The surface this nanobody covers on its target, a globin from Alphaproteobacteria, is made of short stretches of helix and the loops between them. A proline, two alanines and a histidine form the core of the patch, and charged and polar side chains lie around them.

The target sequence is: MSDEKTITLYEAIGGDATVKALVHRFYQLMDTLPEAAHCRAIHPADLTESEEKFYDYITGYLGGPPVYMQKRGHPMLRRRHFVAEIGPQERDEWLLCFRRAMDETIAHEKLREIIGTPIEKLAHHMQNKE

The starting nanobody sequence is: QWQLVESGGGLVQAGGSLRLSCTASGRIGSDDIMGWYRQTAGNEREWVAFIRDGNLIKYADSVKGRFTISRDNAKNTVYLQMNSLKPEDTAVYYCARVPRTRDRSSRKQYWGQGTPVTVSS

Predicted complex (target, then binder):
């Protein structure tokens, strides 16, 4: 059998279990790496809500259930973006944590590139503070 | 080349206090973050507290209300006053300096050597 139907990125990386692992690891790295200290410092001391919001966002971004839109509305229309409210160093540190979390939770290199490239592009485009 | 030296660790009974010091070999920039992290055996380091000049002091929830971070720029020193210590606070404590810069070569040496803290019940 060769199943030639297309699948979402969400399905391809392993669905909900992988997204939960990715998001959890992302914030663990932010808590543990001094390389991410400036990014950590602009986050609340308790990351629970940040983790829930990012899980909801990334689930929809990857083509999973549109939980973020249902709870919070379209992310581009709320003036609050996960990377757009931070300076260049905080953005770079955010992206470092995200790339490492993907490396640890998503085995297939091509999928990591497909997922990461638009996020990196969005982060740089929305960060015109310097 | 930057160096950080931690001191003040030791053995203390639960409920007691210790003051950790971290002295930098050069000036700490006003926008640099100085932080404390701690590590128990078999676990990754965890953030404890951050300080940046003027407007940023933050604590992990597990230490809030018991620990106080402060900074003496004249001495290039950051302190962590640890009160009401619990056995769970037992760890090696590391000072970290994270400069405000986009030059990644200046971020090479973030850590001191660590100072061990043991809190006995």
């Amino acid at each position: 059998m060769s199943d030639e139907k297309t699948i979402t990125l969400y399905e391809a990386i392993g669905g909900d279990a992988t997204v939960k692992a990715l998001v959890h690891r992302f914030y663990q790295l932010m808590d543990t790496l001094p390389e991410a200290a400036h990014c950590r410092a602009i986050h609340p001391a308790d990351l629970t809500e940040s983790e829930e919001k990012f899980y909801d966002y990334i689930t929809g971004y990857l083509g999973g259930p549109p939980v973020y839109m249902q709870k919070r509305g379209h992310p581009m229309l709320r003036r609050r973006h996960f990377v757009a409210e931070i300076g260049p160093q905080e953005r770079d540190e955010w992206l470092l944590c995200f790339r490492r979390a993907m490396d640890e939770t998503i085995a297939h290199e091509k999928l990591r590139e497909i997922i990461g490239t638009p996020i990196e592009k969005l982060a740089h485009h929305m960060q015109n503070k310097e | 080349q930057w160096q950080l030296v931690e001191s003040g660790g030791g053995l203390v009974q639960a409920g007691g206090s210790l003051r950790l010091s971290c002295t930098a070999s050069g000036r700490i920039g006003s926008d640099d973050i100085m932080g404390w992290y701690r590590q128990t055996a078999g676990n990754e380091r965890e953030w404890v507290a951050f300080i940046r000049d003027g407007n940023l002091i933050k604590y992990a929830d597990s230490v809030k209300g018991r620990f106080t971070i402060s900074r003496d720029n004249a001495k290039n020193t950051v302190y962590l006053q640890m009160n009401s210590l619990k056995p769970e606070d037992t760890a090696v404590y590391y000072c970290a300096r994270v400069p405000r810069t986009r030059d990644r070569s200046s971020r090479k040496q973030y850590w001191g050597q660590g100072t061990p803290v043991t809190v006995s019940s």

Residues are numbered sequentially along each chain, without an antibody numbering scheme. Every structure here, and every gain, loss or neutral effect, is a computational estimate rather than a measurement. Each mutant is compared with the parent sequence, meaning the best design up to that point. The binder meets the target with its three variable loops, CDR1, CDR2 and CDR3, and with part of the framework that supports them.

The first mutant combines Ile33His in CDR1 with Pro99Asn in CDR3. Ile33 rests against the target's Ala37 and His38, while the backbone of Pro99 hydrogen bonds to the target's His38 and Gln89. The pair ranks far worse than the parent sequence. The mutant cannot be placed reliably on the target, so its contacts are unknown. Histidine may be too polar or bulky for the site, and losing proline may loosen CDR3, but the two effects cannot be separated.

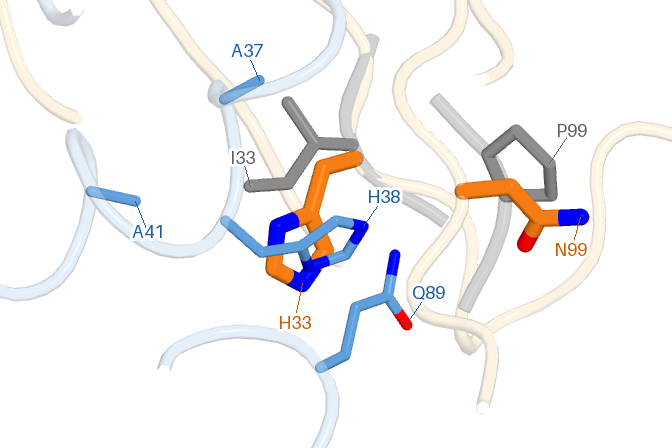
Ile33His and Pro99Asn are overlaid on the parent's pose, with old side chains in gray, new ones in orange, and the target's Ala37, His38, Ala41 and Gln89 in blue. These views use one predicted model apiece and draw its polar contacts as dashes; the text goes by what most predictions agree on, which may be fewer bonds.

In CDR2, Leu56Phe is paired with Lys58Arg. Leu56 only grazes the target's Ala41, whereas Lys58 lies against that alanine and hydrogen bonds to the target backbone at Ala41 and His43. Predicted binding is far worse, and no dependable arrangement of the complex emerges. Arginine keeps the charge, but its broad, flat tip may not fit where lysine's compact amino group does. The larger ring at position 56 could also be responsible.

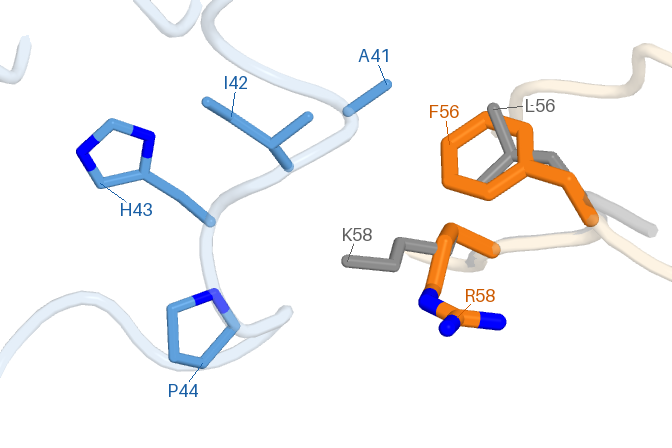
Leu56Phe and Lys58Arg are superimposed on the parent's pose beside the target's Ala41, Ile42, His43 and Pro44.

Tyr110Arg replaces a CDR3 tyrosine that leans on the target's Pro34 and Glu35. This is predicted to destabilize the complex greatly, leaving the binder's position uncertain. Although a positive charge near a glutamate looks attractive, aromatic rings pack well against proline, and a flexible arginine probably cannot supply the same surface.

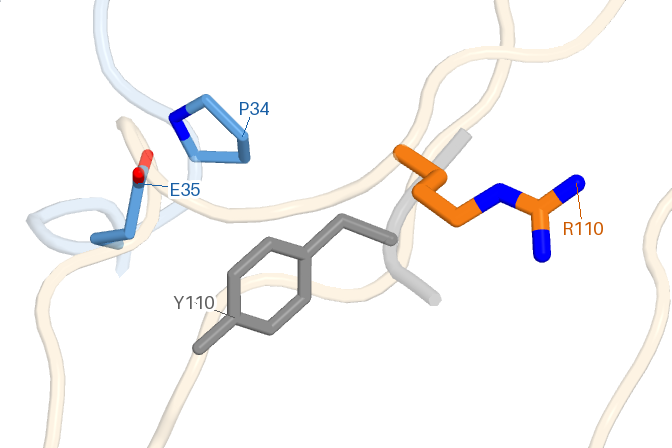
Tyr110Arg is laid onto the parent's pose next to the target's Pro34 and Glu35.

Ile33Phe changes only the isoleucine that touches the target's Ala37 and His38. The mutant ranks far worse and yields no trustworthy binding geometry. Because phenylalanine is also hydrophobic, the likely problem is shape. Both phenylalanine and the earlier histidine put a rigid ring where a compact, branched side chain sits.

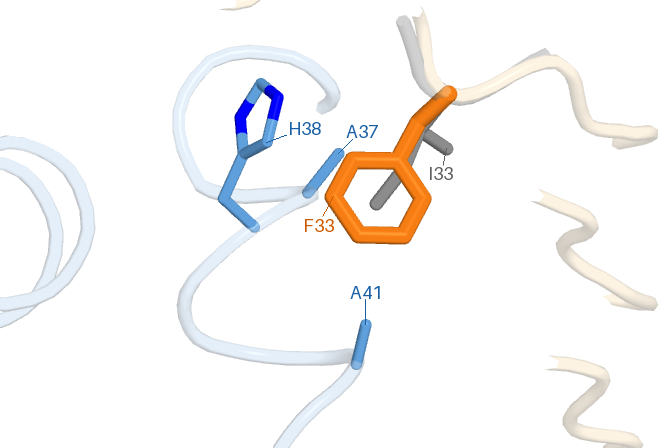
Ile33Phe is shown with the target's Ala37, His38 and Ala41.

Tyr110Pro returns to the tyrosine beside the target's Pro34 and Glu35. It is predicted to bind far worse, with no well-defined placement on the target. Proline removes the aromatic ring and also restricts the backbone. Since arginine and proline are so different and both do badly, loss of the tyrosine is the simplest shared explanation, whether it serves the contact itself or the shape of CDR3.

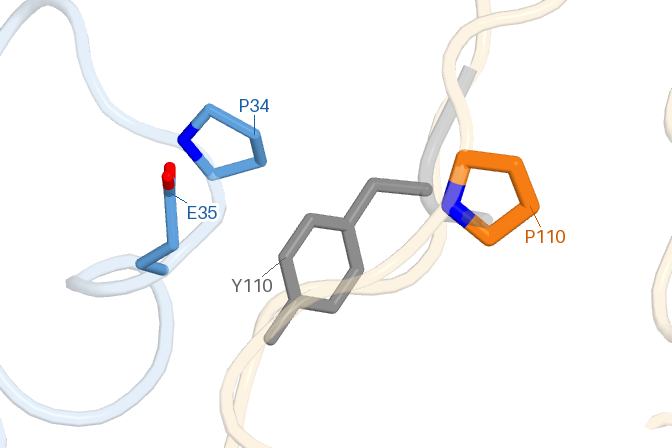
Tyr110Pro is overlaid on the parent's pose near the target's Pro34 and Glu35.

Arg100Lys and Arg102Tyr alter CDR3 together. Arg100 packs against the target's His38, hydrogen bonds to it and forms a salt bridge with Glu90, while Arg102 just brushes the target's Pro88. This mutant ranks worse, and its structure is too uncertain for contacts to be assigned. Lysine may keep the charge while losing arginine's flat surface against the histidine, though the change at position 102 could contribute.

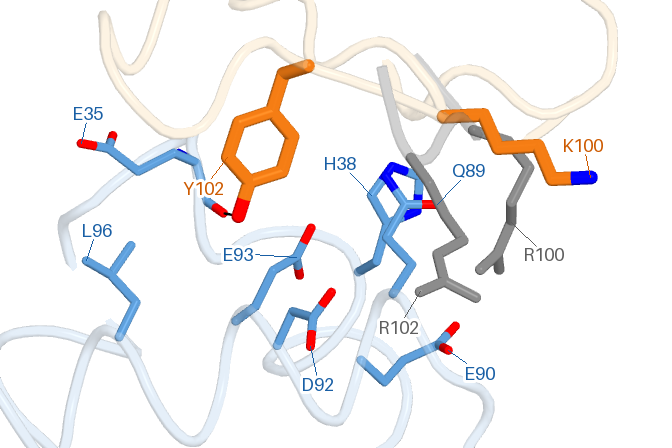
Arg100Lys and Arg102Tyr appear among target residues including His38, Gln89, Glu90 and Asp92.

Arg100Tyr alone replaces that same partner of the target's His38 and Glu90. Predicted binding is about the same, and the parent sequence is kept. The tyrosine lies against the target's His38, Gln89 and Glu90 and hydrogen bonds to Glu90. Elsewhere, binder Arg107 gains a hydrogen bond to Gln89, and binder Trp47 loses contact with the target's Ala45. A flat side chain that can hydrogen bond therefore seems sufficient at position 100, even without a charge.

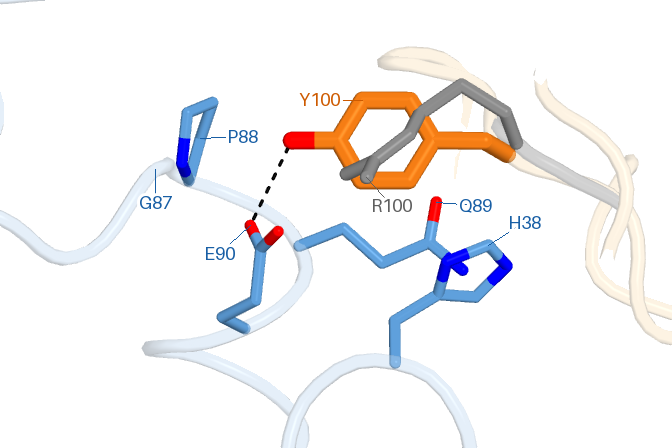
Arg100Tyr is drawn with the target's His38 and the stretch from Gly87 to Glu90.

Tyr59Val shrinks a CDR2 residue that makes only glancing contact with the target's Ala45. The result ranks worse, and the complex cannot be modelled with confidence. So slight a contact does not explain the loss, which might instead reflect an effect of valine on the binder's own local structure.

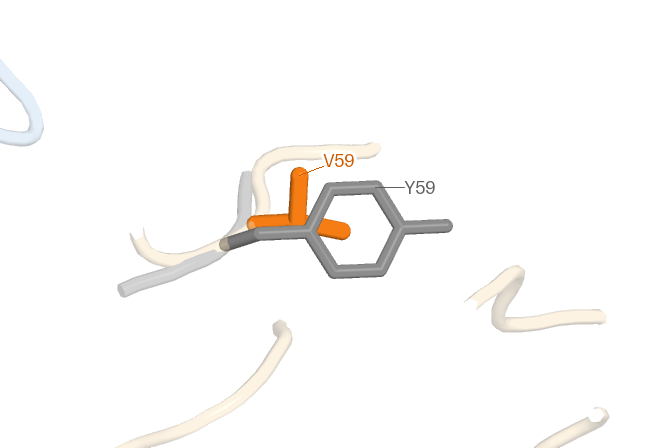
Tyr59Val is shown with no target residue near enough to draw.

Arg107Glu reverses the charge of a CDR3 residue that rests on the target's Gln89. A large destabilization of the complex is predicted, with no reliable docked structure. This side of the target carries Glu35, Glu90, Asp92 and Glu93, so repulsion of the added negative charge is a plausible cause.

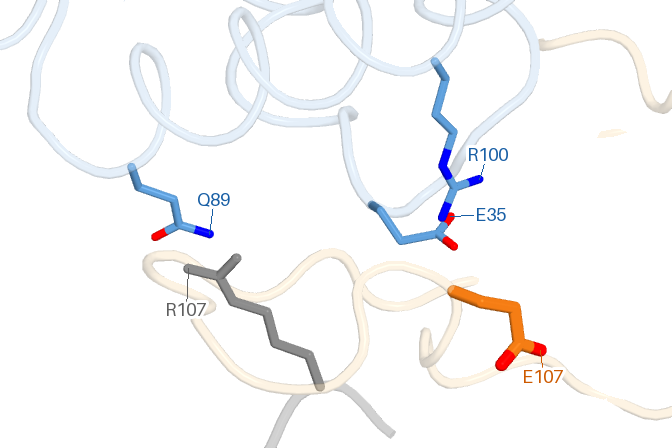
Arg107Glu is superimposed on the parent's pose with the target's Glu35, Gln89 and its own Arg100.

Phe50Ile comes together with Arg107Tyr. Phe50, in CDR2, covers the target's Ala37, Arg40 and Ala41, and Arg107 touches the target's Gln89. The ranking is essentially unchanged, so neither replacement is carried forward. Ile50 keeps only the Ala41 contact, Tyr107 lightly touches the target's Glu35, and binder Lys58 stops packing against Ala41. The contacts alone do not show why these losses are tolerated, but the result suggests that position 107 need not be positive.

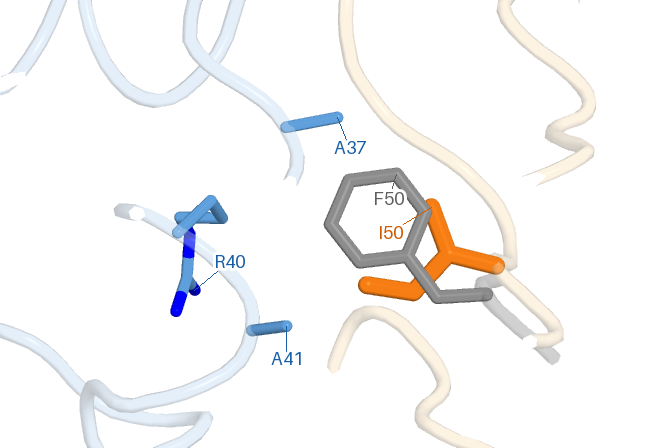
Phe50Ile is seen against the target's Ala37, Arg40 and Ala41.

Asp31Gly in CDR1 is combined with Gln109Ala in CDR3. The binder's Asp31 scarcely reaches the target's His38, and Gln109 has no consistent target contact. This mutant ranks better and becomes the parent sequence. Gly31 stays marginal, but Ala109 now sits against the target's Pro34 and Glu35, and binder Arg52 gains a hydrogen bond to His38. A small alanine may let CDR3 settle closer to the target loop, and removing an aspartate may suit the acidic surroundings. Neither replacement can be credited alone.

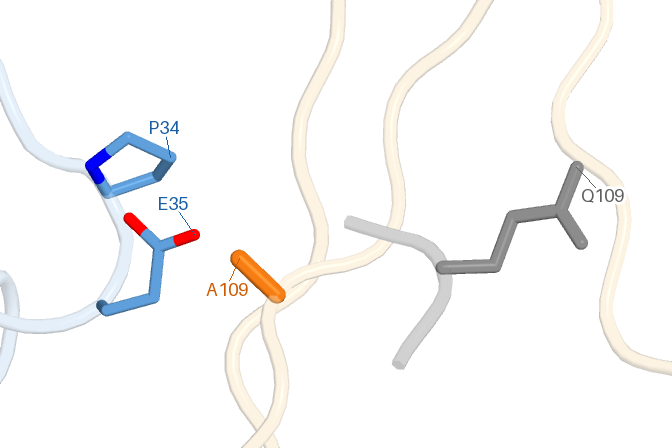
Gln109Ala is shown by the target's Pro34 and Glu35, with the earlier binder laid onto the new pose.

On this parent, Tyr59Glu replaces the tyrosine that skims the target's Ala45. The predicted effect is neutral, and the tyrosine stays. Glutamate makes the same faint contact. An aromatic ring is evidently not required here, which suggests that the earlier loss has to do with valine in particular, although the parents differ.

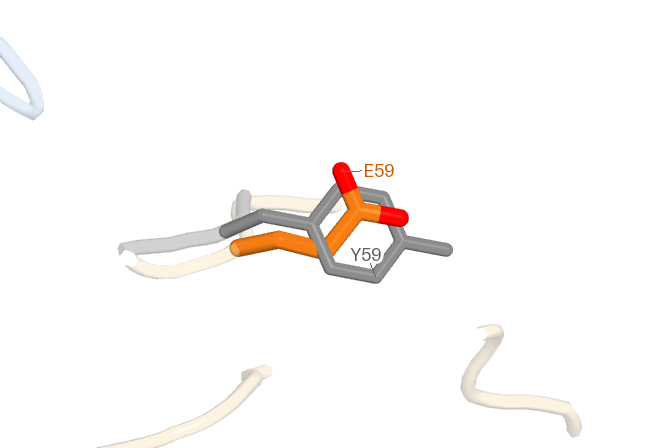
Tyr59Glu appears alone, as no target residue lies close enough to be drawn.

Phe50Asn puts a small polar side chain in place of the ring over the target's Ala37, Arg40 and Ala41. It is predicted to bind worse. Asn50 retains only a trace of contact with Ala37. Nearby, binder Trp47 loses its backbone hydrogen bond to the target's Asp31 and its packing against Arg40 and Ala45. Given that isoleucine is tolerated in the earlier double mutant, position 50 probably needs a hydrophobic side chain, which may also help seat the neighboring framework.

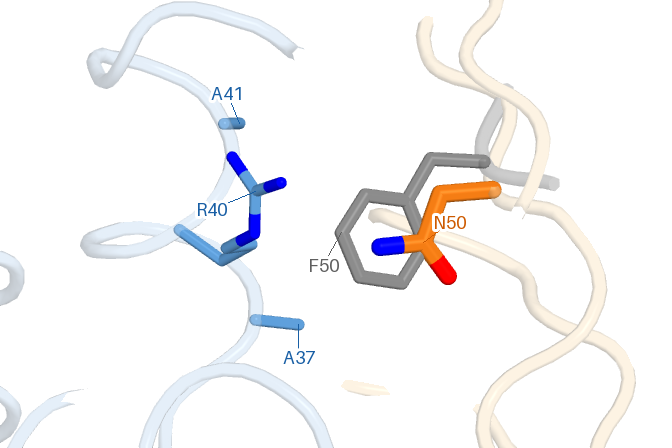
Phe50Asn is displayed beside the target's Ala37, Arg40 and Ala41.

Arg104Lys changes a CDR3 arginine that, in the current parent, lies against the target's Asp92 and forms a salt bridge with it. The mutant ranks about level with the parent sequence and is not adopted. Lysine hardly reaches Asp92, and the binder also loses the Trp47 contact with Ala45 and the Arg52 hydrogen bond to His38. These interactions may be worth little, as is common for salt bridges that compete with water.

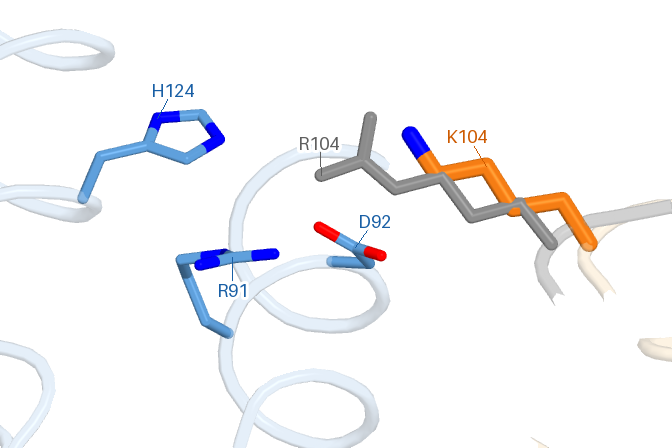
Arg104Lys is drawn with the target's Arg91, Asp92 and His124.

Val98Lys replaces a CDR3 valine that nestles against the target's Pro34, Ala37 and His38 and hydrogen bonds to His38 through its backbone. It is predicted to stabilize the complex and joins the parent sequence. Lys98 keeps that bond, packs along the target's Glu35, Ala37 and His38, and adds a hydrogen bond to the Glu35 backbone. Binder Ala96 now meets Pro34, while Arg52 loses its bond to His38 and Arg107 loses its Gln89 contact and a salt bridge to Asp92. Lysine probably suits the site because its hydrocarbon stem preserves packing while its charged tip reaches polar partners in an acidic region.

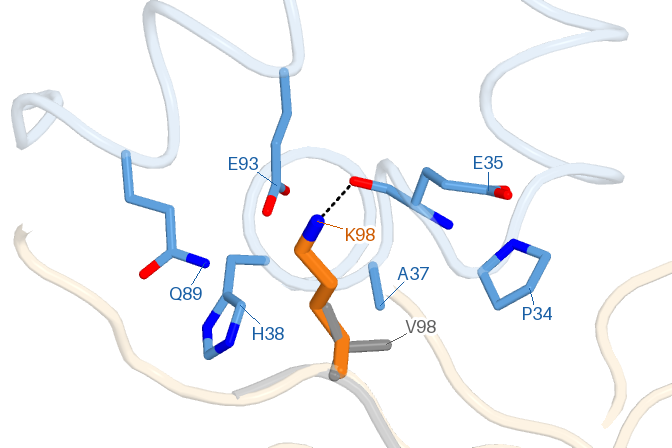
Val98Lys is surrounded by the target's Pro34, Glu35, Ala37, His38, Gln89 and Glu93.

Asn55Gly removes a CDR2 side chain that has no lasting contact with the target. The mutant ranks better and is kept. Gly55 makes no lasting contact either, so the interface offers no direct explanation. Glycine readily adopts the backbone angles of tight turns and may relieve strain in the loop.

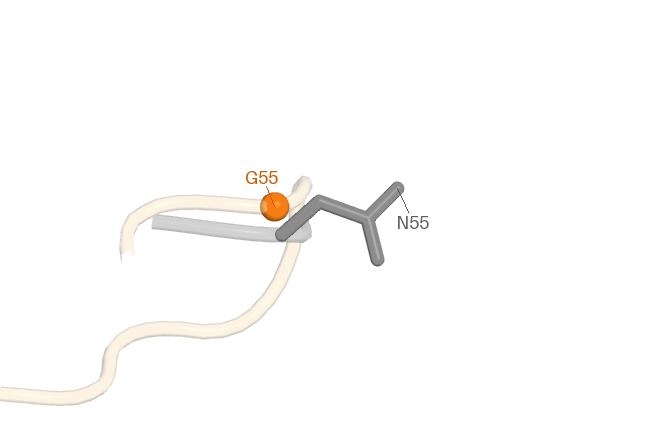
Asn55Gly is shown without target residues, since none is close enough.

The best design overall carries Asp31Gly, Asn55Gly, Val98Lys and Gln109Ala. It ranks far better than the starting nanobody, and its interface is predicted with moderate confidence.

Its sequence is: QWQLVESGGGLVQAGGSLRLSCTASGRIGSGDIMGWYRQTAGNEREWVAFIRDGGLIKYADSVKGRFTISRDNAKNTVYLQMNSLKPEDTAVYYCARKPRTRDRSSRKAYWGQGTPVTVSS

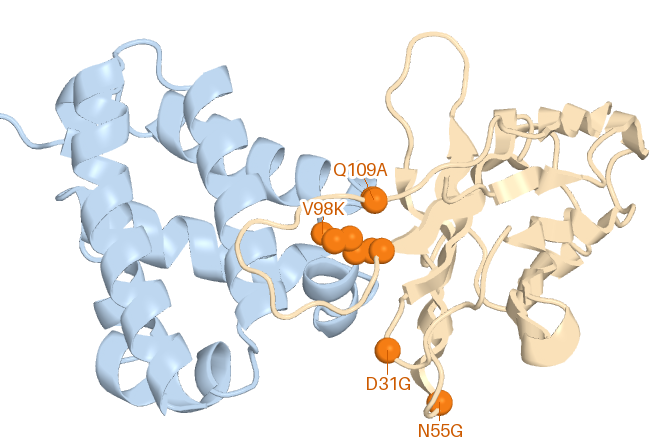
The whole final complex has the target in pale blue and the binder in pale orange, with side chains that differ from the start as orange spheres.

The predictions favor a binder that closely covers the target from Pro34 to Ala41. That means a compact, branched Ile33, a hydrophobic residue at position 50, and Lys98, which in the final model also forms a salt bridge with the target's Glu93. Position 100 suits a flat hydrogen-bonding side chain, arginine or tyrosine, against the target's His38 and Glu90, while the backbones of binder Pro99 and Thr101 hold Gln89. The binder's Tyr37, Ala96, Ala109 and Trp111 gather around the target's Pro34, and its Trp47 and Lys58 hydrogen bond to the target backbone. Glycine is favored at position 55, as is the pairing of Gly31 with Ala109. Tyr110 appears worth keeping, although it is not among the main contacts of the final model.

The predictions argue against a ring at binder position 33, a small polar residue at 50, valine at 59 and a negative charge at 107. They also advise caution with Lys58 and Pro99, though each is changed only alongside another residue. Overall, they favor preserving close packing and backbone hydrogen bonds at the center of this surface over keeping any single salt bridge at its edge.